# Side-chain chemistry at a nanobody interface with a Blastopirellula protein

A surface that mixes opposite charges with small nonpolar patches poses a chemical problem, because a binder must cover the patches while compensating any charges it shields from water. The carboxypeptidase regulatory-like domain-containing protein from Blastopirellula presented such a site, spread over strands and loops. All structures and binding effects described here were computed, not measured.

Target sequence: MARYGLLLLFSFLLTAVGCSPDGPPIAEVAGQVLLDGKPLPEAEVTFQPVSGRPSVGTTDPDGRFEVHYSATRKGALVGDHSVRISTYQAPHPIGPNGEMSSLKKEVVPHRYNRDTELTQTVESWGNNFVFELQSK

Starting nanobody: QVKLQESGGGLVQPGESLTLSCAVSVRFFIVINMGWYRQAPGKQREMVASITRSGKTYYLDSVKGRFTVSRDNTKNTVKLQMNSLKPEDTAIYYCNAYLLYSGELFDYWGQGTQVTVSS

Residues were numbered sequentially along each chain, without an antibody scheme. Each mutant was made from and compared with the reference, the best design up to that point.

## CDR3 and the neighbouring loops

The double mutant L105F/D107H was predicted to bind far worse than the starting nanobody. In the reference, L105 of CDR3 lay against target V56 and H68, while D107 formed a salt bridge with target R53 and touched target S70. The mutant could not be placed reliably, so its contacts were unknown. Histidine removed the negative charge and phenylalanine added bulk, and either could have been responsible.

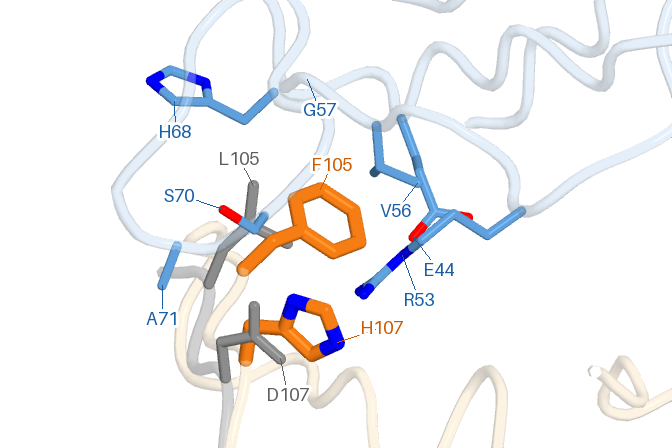
L105F and D107H overlaid on the reference pose near target R53, V56, H68 and S70, with old side chains in gray, new ones in orange and target residues in blue. Throughout, dashed lines are the polar contacts of just the one model drawn; the text goes by what most predictions agree on, which may be fewer bonds.

With K56H and D107E, predicted affinity decreased. K56 in CDR2 had sat near the like charge of target R84, a repulsion that histidine might have eased, while glutamate kept the charge of binder D107 on a longer side chain. No dependable binding geometry emerged, and the effects of the two mutations could not be separated.

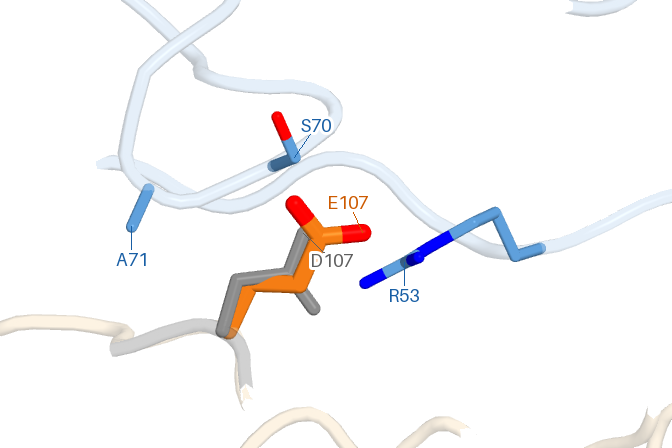
D107E overlaid on the reference pose beside target R53, S70 and A71.

Combining Y98L with Y101A was expected to hurt binding severely. Y98 in CDR3 had nestled against target R53, Y69 and S70 and hydrogen-bonded to the backbone of target H68, whereas binder Y101 only grazed target I94. Losing the more engaged ring at position 98 seemed the likelier cause, although the mutant gave no trustworthy pose to support this.

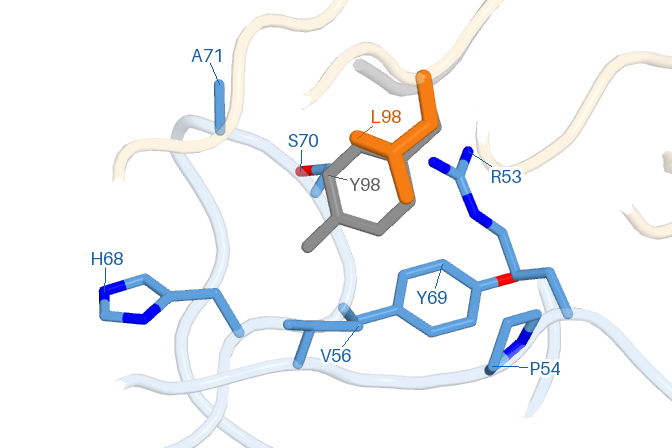
Y98L overlaid on the reference pose among target R53, H68, Y69 and S70.

F106M was predicted to impair binding. This CDR3 phenylalanine had made only marginal contact with target A71, too little to explain the result, and the mutant's placement was uncertain. The ring may have supported the shape of the loop better than a flexible methionine could.

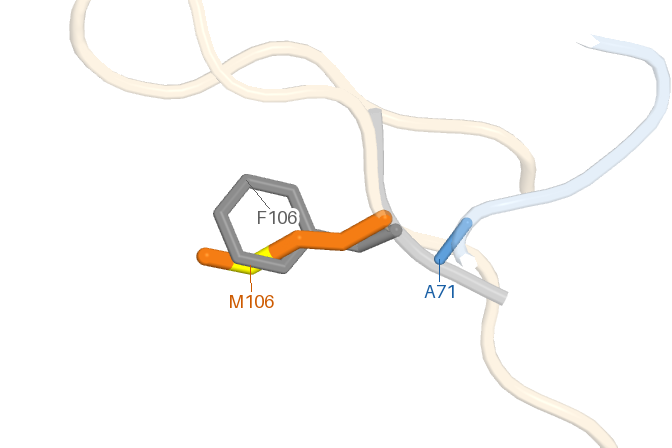
F106M beside target A71.

The mutant carrying F28Y and D107E was predicted to bind worse. F28 in CDR1 had rested on target P93, a common pairing of aromatic and proline rings. Tyrosine added a polar hydroxyl there, while glutamate lengthened the binder's partner for target R53. Without a reliable pose, neither could be singled out.

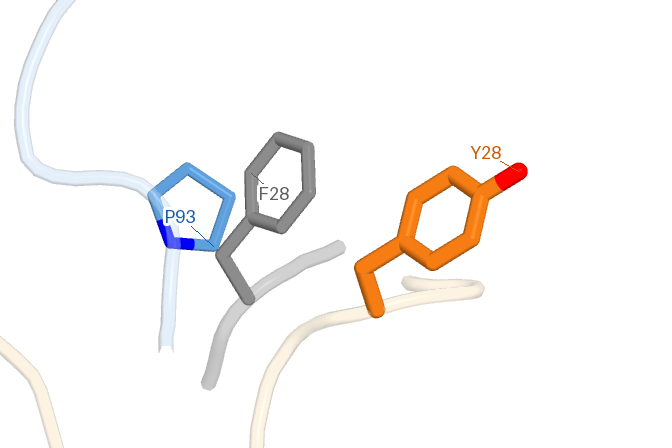
F28Y overlaid on the reference pose next to target P93.

G103Y sharply decreased predicted affinity. This CDR3 glycine had just brushed target T58, and the mutant found no well-defined position on the target. A large ring may not have fitted, or the loop may have needed a backbone conformation accessible mainly to glycine.

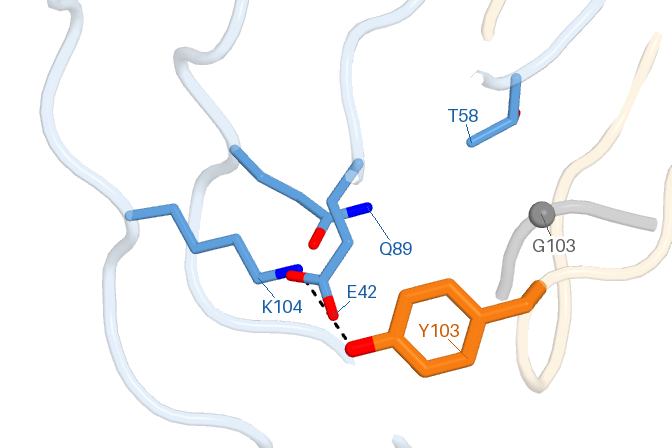
G103Y with target E42, T58, Q89 and K104.

Together, F28M and Y58W were predicted to impair binding greatly. Methionine removed the CDR1 ring that lay on target P93, and tryptophan enlarged the CDR2 ring that lay on target Q48. Either could have spoiled the fit, but the modelled complex was too uncertain to show which.

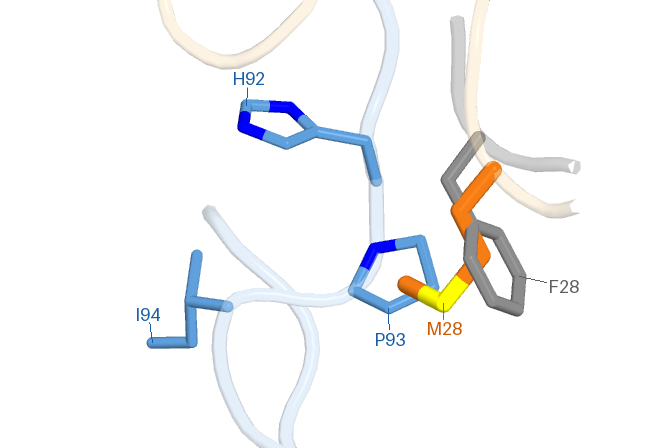
F28M overlaid on the reference pose near target H92, P93 and I94.

L105Y was expected to hurt binding badly. The leucine's contacts with target V56 and H68 gave way to no credible arrangement. Along with the earlier mutant containing L105F, this suggested that the patch suited a compact aliphatic side chain better than an aromatic one. The starting nanobody remained the reference.

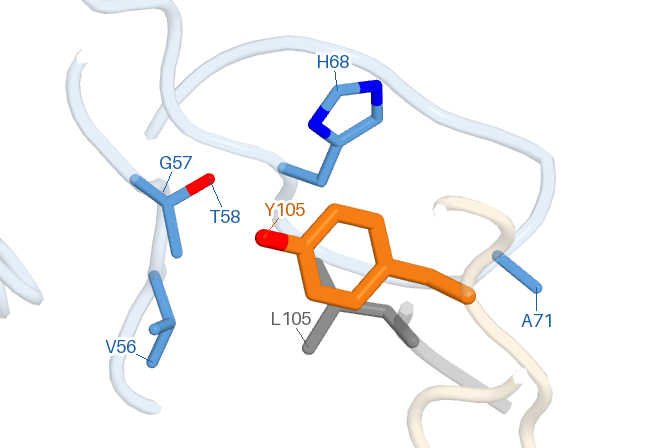
L105Y with target V56, T58, H68 and A71.

## The target strands and the loops around them

L100R was predicted to improve binding. The CDR3 leucine had scarcely reached target E44, whereas arginine formed a salt bridge with it and a hydrogen bond to target T58. A long, positive side chain plausibly suited this acidic, polar spot, where binder R53 in CDR2 also paired with E44. Framework contacts appeared as well, from binder Y37 to target P21 and D22, and between the backbones of binder M47 and target P21. This mutant became the reference.

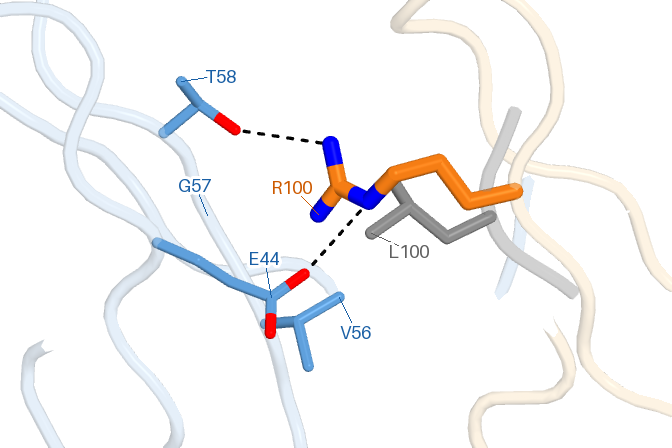
L100R with target E44, V56, G57 and T58.

When T52I and Y98Q were added, predicted affinity decreased steeply. T52 in CDR2 had only skimmed target Q48, while binder Y98 lay against target R53, V56, Y69 and S70. The mutant had no convincing pose. Glutamine could offer hydrogen bonds but no broad aromatic face, a plausible explanation, although T52I may have contributed.

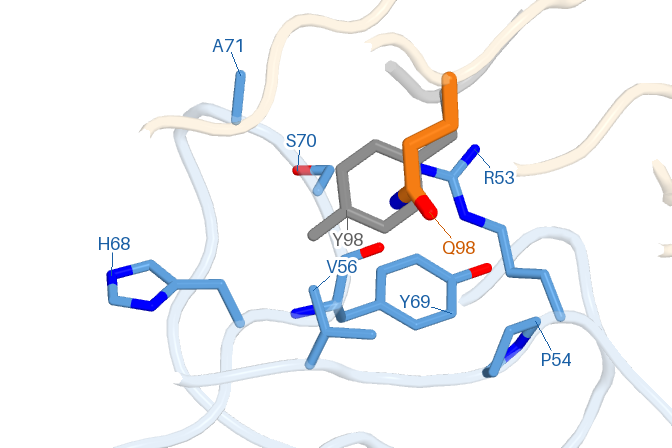
Y98Q overlaid on the reference pose among target R53, V56, Y69 and S70.

The Y98S/F106M mutant was predicted to bind far worse. Serine was probably too small to fill the tyrosine's place among target R53, V56, Y69 and S70, though the new contacts could not be established. F106M, near target A71, had already been unfavourable alone, so the loss could not be assigned wholly to Y98S.

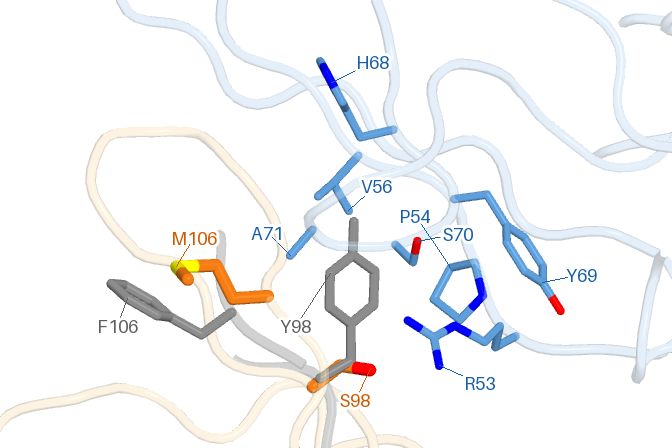
Y98S and F106M overlaid on the reference pose near target R53, V56, Y69, S70 and A71.

D107E on its own was predicted to impair binding severely. Aspartate had formed the salt bridge with target R53, but glutamate held no persistent target contact, and the nanobody adopted a different pose. Because the charge was unchanged, side-chain length appeared to matter. This mutation may also have burdened the earlier double mutants that contained it.

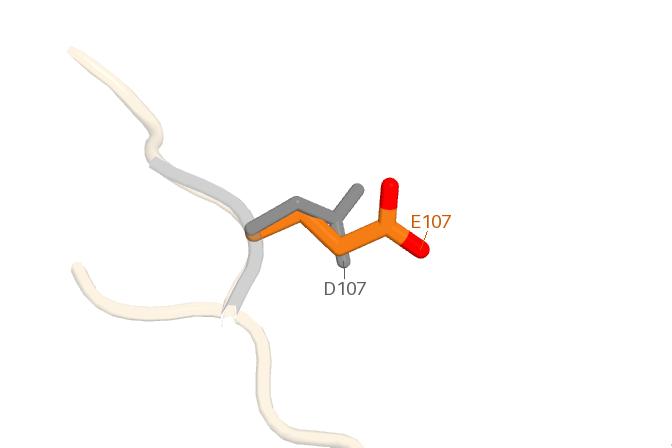
D107E with the reference binder laid onto the mutant's pose, where no target residue was near enough to draw.

## Contacts of the binder's tyrosines

Y101F was expected to hurt binding. The CDR3 tyrosine had lightly touched target P93, I94 and G95, whereas phenylalanine made no lasting contact. The pose shifted, and binder M47 lost its contact with target D22. Since only the hydroxyl was removed, that group may have helped to position CDR3 against the target loop.

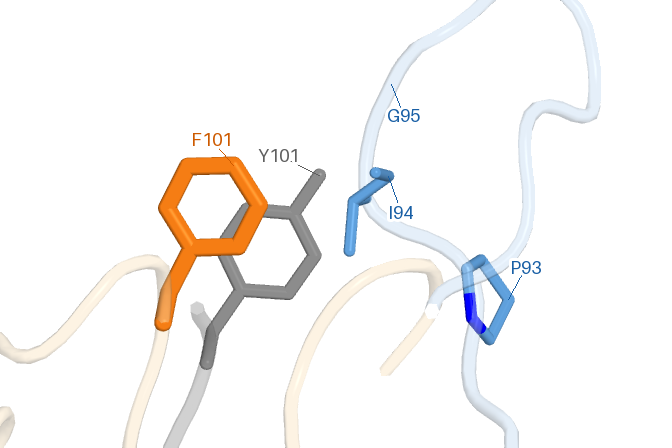
Y101F beside target P93, I94 and G95.

Y58L caused a large decrease in predicted affinity. The CDR2 tyrosine had covered target Q48 and V50, and with leucine the complex could not be modelled with confidence. Leucine presumably lacked the reach and flat face of the ring. The earlier Y58W mutant hinted that a bigger ring was no substitute either, although it also carried F28M.

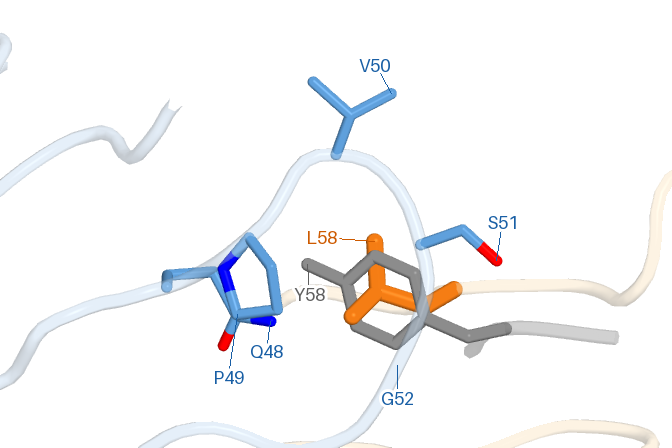
Y58L with target Q48, P49, V50, S51 and G52.

The Y98F/S102T mutant was predicted to bind better, and it became the reference. Binder F98 kept the contacts with target R53, V56, Y69 and S70 while giving up the hydrogen bond to the H68 backbone, which therefore seemed dispensable. CDR3 position 102 had no stable target contact as either serine or threonine. Elsewhere, binder Y101 gained a hydrogen bond to the backbone of target I94 and binder M47 settled against target G52, while the framework contacts gained with L100R disappeared. Neither mutation was tested alone, so neither could take sole credit.

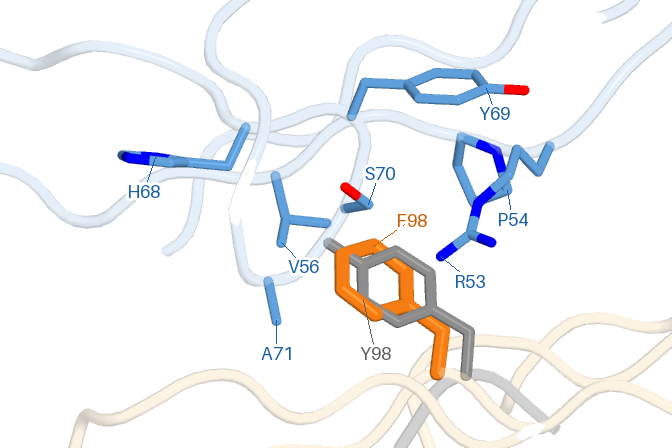
Y98F among target R53, V56, H68, Y69 and S70.

## The interface as a whole

The best design carried Y98F, L100R and S102T. It was predicted to bind far better than the starting nanobody, with moderate confidence in the modelled interface.

Final sequence: QVKLQESGGGLVQPGESLTLSCAVSVRFFIVINMGWYRQAPGKQREMVASITRSGKTYYLDSVKGRFTVSRDNTKNTVKLQMNSLKPEDTAIYYCNAFLRYTGELFDYWGQGTQVTVSS

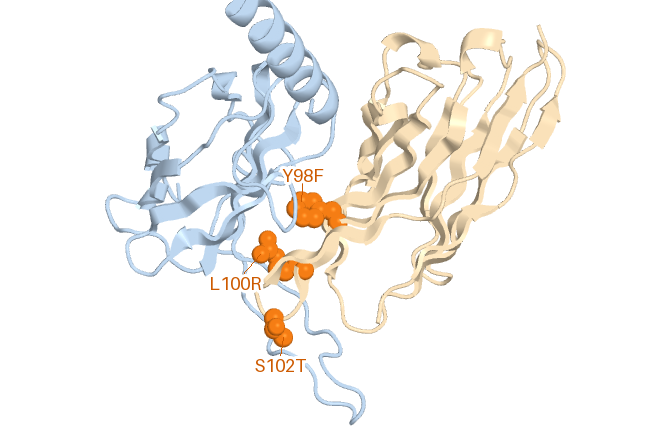
The final complex, with the target in pale blue, the binder in pale orange and side chains that differ from the start as orange spheres.

The predictions favoured a CDR3 that answered both target charges, with arginine at position 100 for target E44 and T58, and aspartate at 107 for target R53. They also favoured an aromatic ring at 98 against target R53, V56, Y69 and S70, leucine at 105 against target V56 and H68, and tyrosine at 101 beside target I94. Outside CDR3, tyrosine was preferred at 58 against target Q48. Binder F28 lay along target P93 to P96, although it was only ever mutated alongside other positions.

The predictions argued against lengthening binder D107, placing a ring at 103 or 105, removing the Y101 hydroxyl, or losing the ring at 58, 98 or 106, though the evidence at 98 came only from double mutants. Even lightly engaged CDR3 residues were sensitive to change, so the favoured binder preserved its close-fitting side chains while adding a complementary charge within reach of target E44.